The target is a CENP-V/GFA domain-containing protein from Agaricomycetes.

Target sequence: MMHDLRISPRLFLFLLRFFADMPFHGTCLCGEIFFQVDAEPLAVSCCHCLNCKRYTGTAFTTNVVFPAGSVIVTKGEKLLNTYRDDAQDSGNGLLRHFCSRCSSPLYNDGGDFGKTLAVFYSALIDFKDQKEGRDRKPEVEYYTKDRNWWVKPVEGAEQATTKPGRD

Starting minibinder: DDEEDLTEEEKEDFKEVREVAEKVAKKAQKAKGEPGKPVTIDVFRVPGGRIVAIVRDSNGRPALVLIFQVLPDQ

Predicted starting complex, target first:
């Protein structure tokens, strides 16, 4: 199949993956919500924006980007609550999903995410050991204009002063 | 797809990525005995100089992903 493809020397096919066989798994602090992410991570990012700091109570968030539509809640769906954050430039509200019992932020979609969603790194069970080879360090940092002075940039990560460009 | 604000070079890369994704999806459908079923293909950039194509089935579910590294040397 791959041998029939003509690809420009400008491009190197890095990954070809069929979905449906190696999901990631996530949970909240209290353990009452479980979800799967039936996809390969597209990117790992840090966000320094003020809304992310306020929402999570941290100096930055770490997010794992997946294709939109890849999250499947397998336990505790009635506890999953959604906050519509209308502070986005597009006017399309960002949907922030969290556990209504323990307040754990889990994933964001909608709004300017469009074709993707972002799962909080901390919600993914598969990353806790860091030995599984499925985790990745952040590849980009967004809203670096709001990075606290005492936080060092991730080495090797692309630095974006504000939100990511739309391709 | 989101082709606004792309350079002419990026537009060509997106076009090629889409064409490759279409060919792979067509071959995969034939291998499964499901030729000609409609798909949609989303093409977009992600960090690290990469371009992603997501092939979605008729229900909008992701079915196939291709990730291309854009090579810095021309």
């Amino acid at each position: 199949m791959m041998h029939d493809l003509r690809i420009s020397p400008r491009l190197f096919l890095f990954l070809l993956r069929f979905f449906a066989d190696m999901p990631f798994h996530g949970t909240c602090l209290c353990g009452e919500i479980f979800f799967q992410v039936d996809a390969e991570p597209l990117a790992v990012s840090c966000c320094h924006c003020l809304n992310c700091k306020r929402y999570t109570g941290t100096a930055f968030t770490t997010n794992v980007v997946f294709p939109a539509g890849s999250v499947i809640v397998t336990k505790g769906e009635k506890l999953l609550n959604t906050y519509r954050d209308d502070a986005q430039d597009s006017g399309n509200g960002l949907l922030r999903h969290f556990c209504s019992r323990c307040s754990s932020p889990l994933y964001n979609d909608g709004g300017d995410f469009g074709k993707t969603l972002a799962v909080f790194y901390s919600a993914l069970i598969d990353f806790k050991d860091q030995k599984e080879g499925r985790d990745r360090k952040p590849e980009v940092e967004y809203y670096t204009k709001d990075r606290n002075w005492w936080v060092k940039p991730v080495e090797g990560a692309e630095q974006a002063t504000t939100k990511p460009g739309r391709d | 797809d989101d082709e606004e604000d792309l350079t002419e070079e990026e537009k060509e890369d997106f076009k090629e990525v889409r064409e490759v994704a279409e060919k792979v999806a067509k071959k995969a459908q034939k291998a499964k005995g499901e030729p000609g079923k409609p798909v949609t293909i989303d093409v977009f950039r992600v960090p690290g100089g990469r371009i992603v194509a997501i092939v979605r089935d008729s229900n909008g579910r992701p079915a196939l992903v291709l990730i291309f590294q854009v090579l810095p040397d021309q």

All structures and changes in binding described here were predicted by computation, and none was checked experimentally.

## Variant 1: G48L, I67M

In the starting binder, loop residue Gly48 grazed the target's Glu158, while Ile67, on strand 3, lay against the target's Phe14 and Leu15. With G48L and I67M, the design was predicted to bind better, and both were kept.

Leu48 reached the target's Glu139 and made a backbone hydrogen bond to Glu158. Met67 preserved the old contacts and added target Leu42, plausibly because methionine is longer and more flexible. Either substitution could explain the gain.

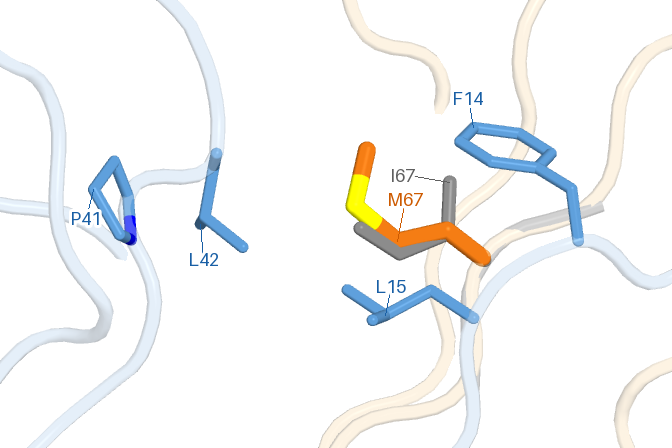
I67M beside target Phe14, Leu15 and Leu42, with the old side chain gray, the new one orange and target residues blue. Each close-up shows one of several predicted models, with close polar atoms joined by dashes; the description keeps to bonds found in a majority of the models.

## Variant 2: E16W, V52F

E16W replaced a helix 1 glutamate that touched the target's Ile7, Ser8 and Leu11, and V52F enlarged a strand 2 valine resting on target Leu42. The variant badly underperformed the best design so far in silico. No reliable bound structure emerged, so crowding by the two aromatic side chains is only a guess.

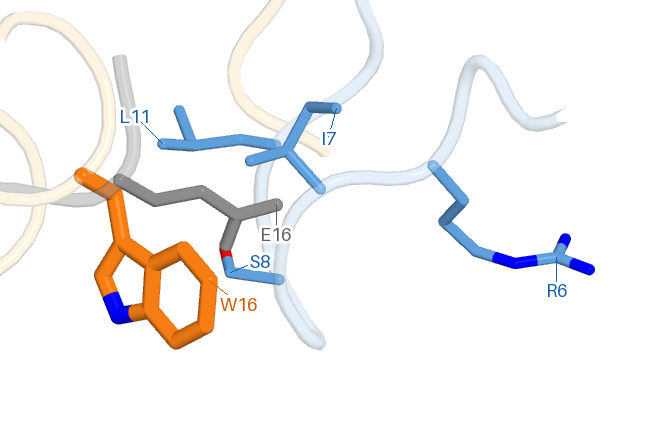
E16W with target Arg6, Ile7, Ser8 and Leu11.

## Variant 3: E16H, R50F, L66W, Q69M

E16H changed the same glutamate, while R50F, L66W and Q69M altered strand residues that together covered the target's Phe12, Leu13, Phe14 and Leu16. Predicted binding was worse. Trp66 added target Met2, but the binder's Val24 and Ala28 lost target Leu16 and Phe18, suggesting that extra bulk displaced the helix.

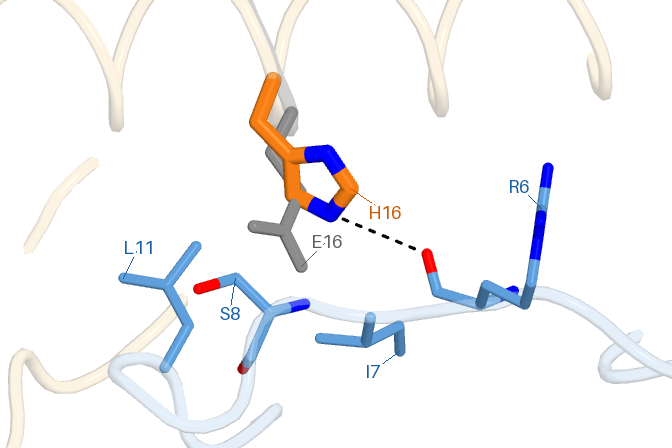
E16H near target Arg6, Ile7 and Ser8.

## Variant 4: A28E, F44L, R50L

Before these substitutions, the binder's Ala28 touched target Phe18, Phe44 sat against target Leu42, Lys115 and Thr116, and Arg50 met target Phe14. The variant performed about the same in silico and was not kept. Leu50 retained its partner, but Glu28 and Leu44 made little contact, losses that leave the neutral result unexplained.

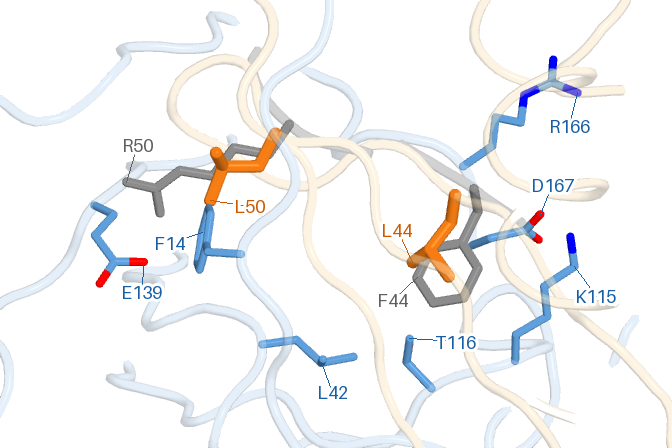
F44L and R50L with target Phe14, Leu42, Lys115 and Thr116.

## Variant 5: V20T, L64A, V65M

V20T changed a helix residue at the edge of the interface. On strand 3, L64A trimmed a leucine touching the target's Leu16, Arg17 and Phe18, and V65M lengthened a valine whose backbone paired with Arg17. This combination outperformed the best design so far in silico and replaced it.

Met65 kept the backbone bond and added the target's Leu15 and Phe19. Ala64 still touched target Phe18, now joined by the binder's Val24. Methionine may have covered more hydrophobic surface while alanine let the helix settle, though neither was tested alone.

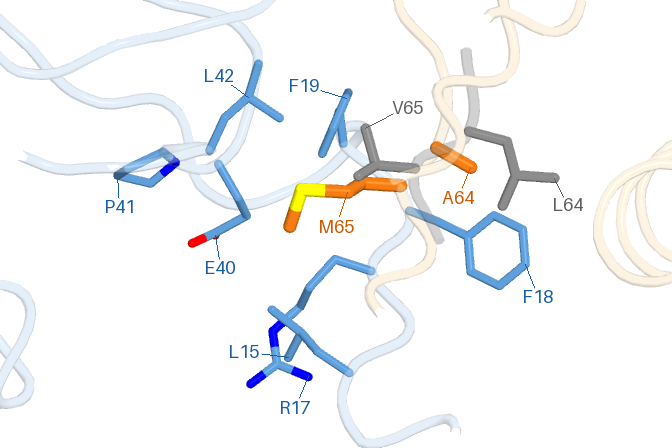
V65M and L64A beside target Leu15, Arg17, Phe18 and Phe19.

## Variant 6: A28L, L66K, D73N

The binder's Ala28 touched target Phe18, Leu66 lay on target Leu13 and Leu16, and Asp73 formed a salt bridge with target Arg10. Substituting all three left predicted binding essentially unchanged, and the variant was set aside. Each position lost contact, although Lys66 still met target Leu16, probably through the hydrocarbon part of its side chain.

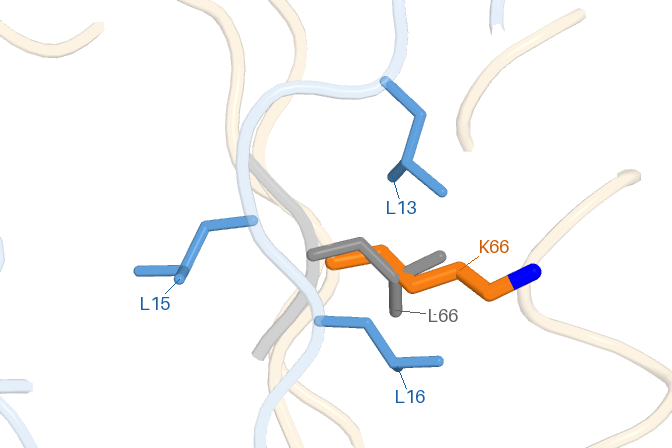
L66K with target Leu13, Leu15 and Leu16.

## Variant 7: E9D, P47V, F68D

E9D shortened a salt-bridge partner of target Arg10, and P47V replaced a proline touching target Ala43, Glu139 and Val140. F68D swapped out a ring nestled among the target's Ile7, Leu11, Phe12 and Leu13.

The variant was predicted to bind far worse and could not be placed reliably on the target. Burying a charge among hydrophobic residues is costly, making Asp68 the likeliest cause.

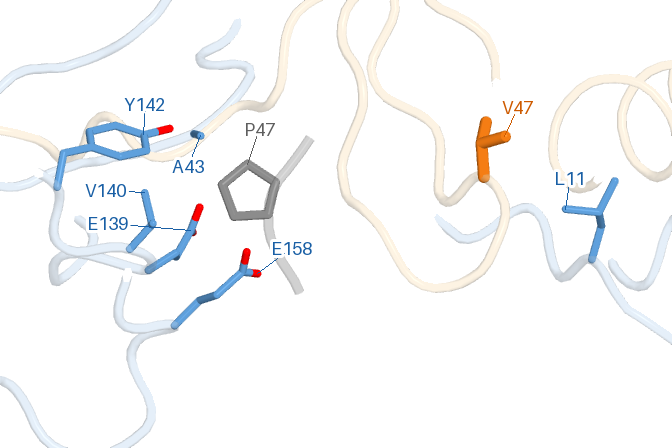
P47V, laid onto the earlier design's pose, near target Ala43, Glu139 and Val140.

## Variant 8: P47R, P62S, V70Q

P47R revisited that strand 1 proline. P62S replaced a loop proline touching the target's Phe19, Pro67, Gly69 and Ser70, and V70Q changed a residue that only brushed target Arg10 and Leu11. In silico, the variant underperformed.

Arg47 gained a salt bridge with target Glu158 and a hydrogen bond to Tyr142. Ser62 bonded to the backbone of target Asp38 but kept only Phe19 of its old partners. The new polar bonds apparently did not repay the lost packing.

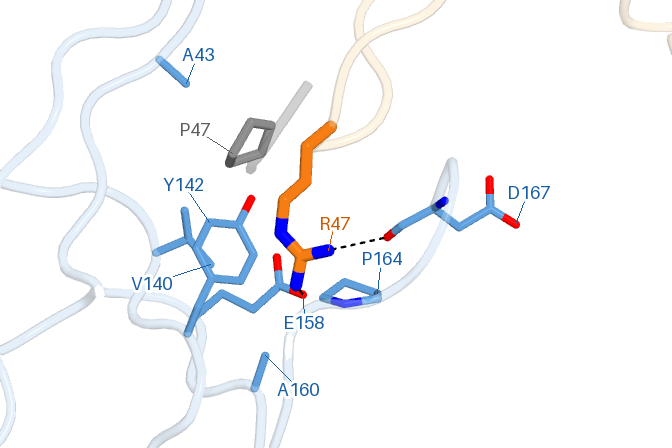
P47R with target Tyr142, Glu158 and Pro164.

## Variant 9: R50Y, M67I

R50Y and the reversion M67I changed two residues that touched target Phe14, with Met67 also reaching target Leu42. Binding was predicted to be much worse. Tyr50 only skimmed Phe14, and Ile67 kept its backbone bonds but leaned on target Leu15 instead. Uncovering Phe14 from both positions may explain the large drop.

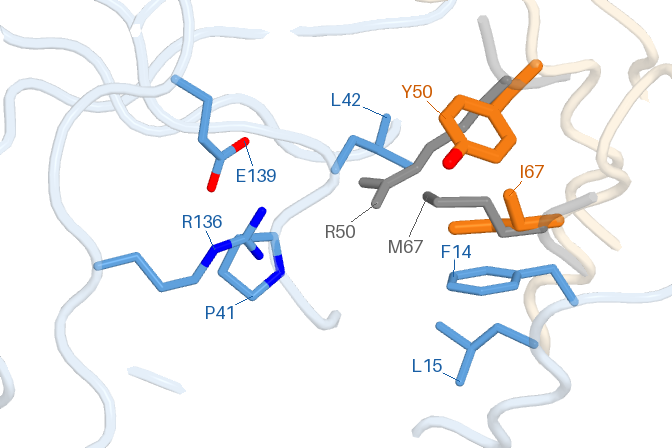
M67I and R50Y around target Phe14, Leu15 and Leu42.

## Variant 10: R56Y, A64M, M67Q

R56Y replaced a strand 2 arginine that hydrogen-bonded to the target backbone at Ala68 and Lys115. A64M enlarged the alanine on target Phe18, and M67Q put an amide beside target Phe14 and Leu42. The result underperformed in silico.

Tyr56 lost both bonds, and Gln67 lost Leu42. Met64 gained target Leu16, but the binder's Val24 left Phe18. Several modest losses probably added up.

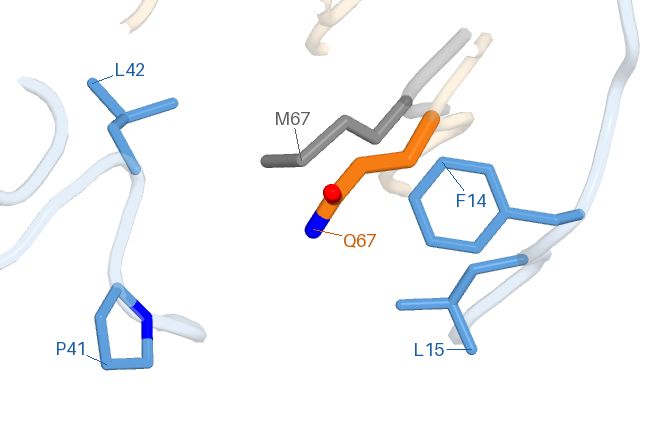
M67Q beside target Phe14, Leu15 and Leu42.

## Variant 11: V24F, A64M, M67L, Q69W

V24F and A64M enlarged two residues touching target Phe18, while M67L and Q69W changed two touching target Phe14. This set was predicted to bind worse. Phe24 shifted to the target's Leu13 and Leu16, Leu67 traded target Leu42 for Leu15, and Trp69 found no new partner. Shape seemed to matter more than added hydrophobic bulk.

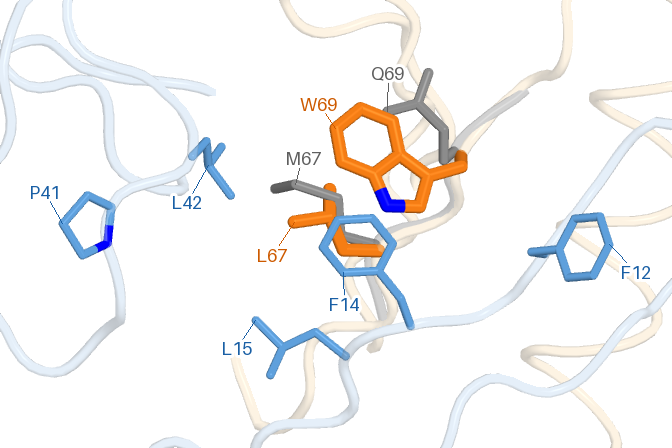
M67L and Q69W with target Phe12, Phe14, Leu15 and Leu42.

## Variant 12: I51T, F68Y, Q69F, L71N

I51T altered a strand 2 residue that grazed target Leu11. F68Y added a hydroxyl to the ring beside target Ile7 and Leu13, Q69F changed a neighbor of target Phe14, and L71N replaced a leucine on target Arg10 and Phe12. Together they underperformed in silico.

Backbone pairing survived and Tyr68 kept its partners, but Phe69 lost Phe14 and Asn71 lost Phe12. Poorer coverage of those target rings is a plausible reason.

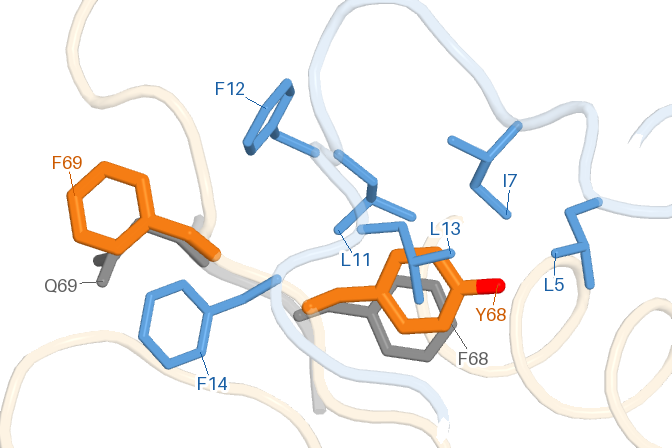
F68Y and Q69F among target Ile7, Leu11, Phe12, Leu13 and Phe14.

## Variant 13: E19K, V46E, G49K, A63T

E19K and G49K changed helix and loop positions with no lasting target contact. V46E replaced a strand 1 valine that brushed target Leu42, and A63T changed a residue whose backbone paired with target Phe19. The variant was predicted to bind better, and all four substitutions were carried forward.

Thr63 kept the backbone bond, Glu46 grazed target Thr116, and neither lysine engaged the target. These contacts do not explain the gain.

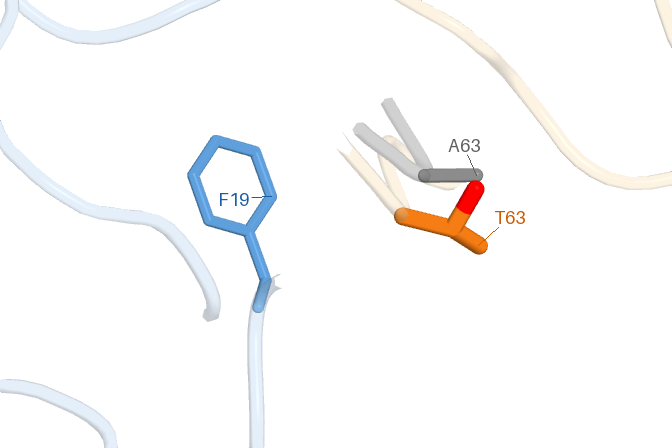
A63T beside target Phe19.

## Variant 14: V17I, E46K

V17I enlarged a helix residue on target Leu11, and E46K reversed the new charge near target Thr116. The pair underperformed by a wide margin in silico. Ile17 still touched Leu11, while Lys46 only brushed the target's Ala43 and Val65. An electrostatic penalty is possible, but the contacts offer no clear cause.

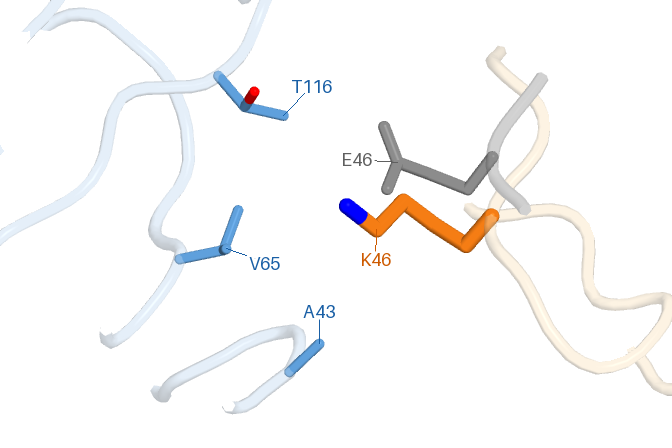
E46K with target Ala43, Val65 and Thr116.

## Variant 15: I54V, A64M, M67Q, D73N

I54V shortened a strand 2 residue on target Pro67. A64M and M67Q changed residues touching the target's Phe18, Phe14 and Leu15, and D73N neutralized a partner of target Arg10. Predicted binding was far worse.

Val54 held its contact, but Asn73 made a hydrogen bond in place of the salt bridge. The binder's Gln67 and Gln69 no longer packed against Phe14, and its Val24 left Phe18. Looser packing around these rings probably contributed.

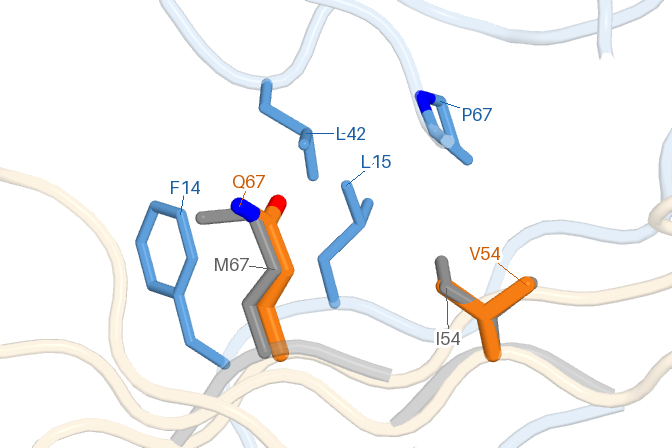
M67Q and I54V with target Phe14, Leu15, Leu42 and Pro67.

## Variant 16: R45V, L48I, F68L

R45V removed a positive charge close to target Arg166, L48I reshaped the residue on target Glu158, and F68L replaced the ring touching target Ile7, Phe12 and Leu13. The variant was predicted to bind worse.

Ile48 added target Val140, but Val45 lost contact and the binder's Asp73 lost its salt bridge. Leu68 kept the same neighbors, though it may have filled the space less well.

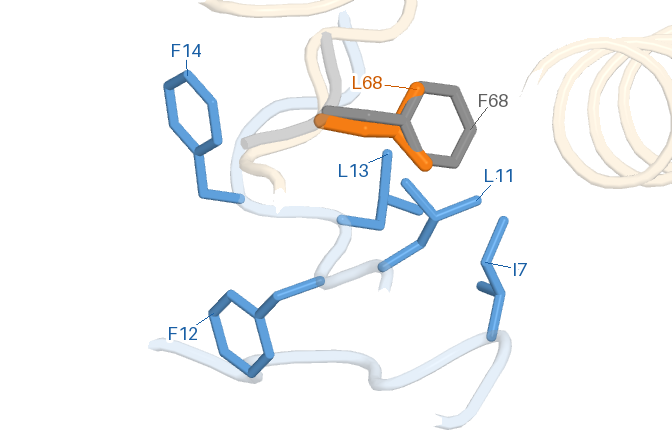
F68L among target Ile7, Phe12 and Leu13.

## The final design

Variant 13 was the overall best and was predicted to bind far better than the start. It carried E19K, V20T, V46E, G48L, G49K, A63T, L64A, V65M and I67M.

Final sequence: DDEEDLTEEEKEDFKEVRKTAEKVAKKAQKAKGEPGKPVTIDVFREPLKRIVAIVRDSNGRPTAMLMFQVLPDQ

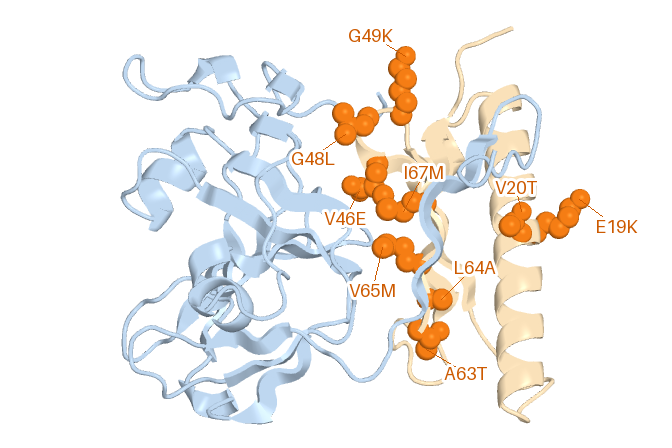
The final complex, with the target pale blue, the binder pale orange and side chains that differ from the start as orange spheres.

## What this target wants

The predictions favor a binder whose residues 63 to 71 pair, backbone to backbone, with the target's Arg10 to Phe19 and cover that largely hydrophobic stretch. On the binder, the preferred set was flexible methionine at 65 and 67, small alanine at 64, phenylalanine at 68 and leucine at 71.

Around that strand, the favored design placed Pro62 on target Phe19, Leu48 on target Glu158, Arg56 against the target backbone, and acidic residues at 9, 13 and 73 beside target Arg10.

The predictions argue against aspartate at binder position 68, lysine at 46, isoleucine, leucine or glutamine at 67, and large aromatics at 16, 24, 52 or 66. Because every variant combined substitutions, each of these single-position preferences remains an inference.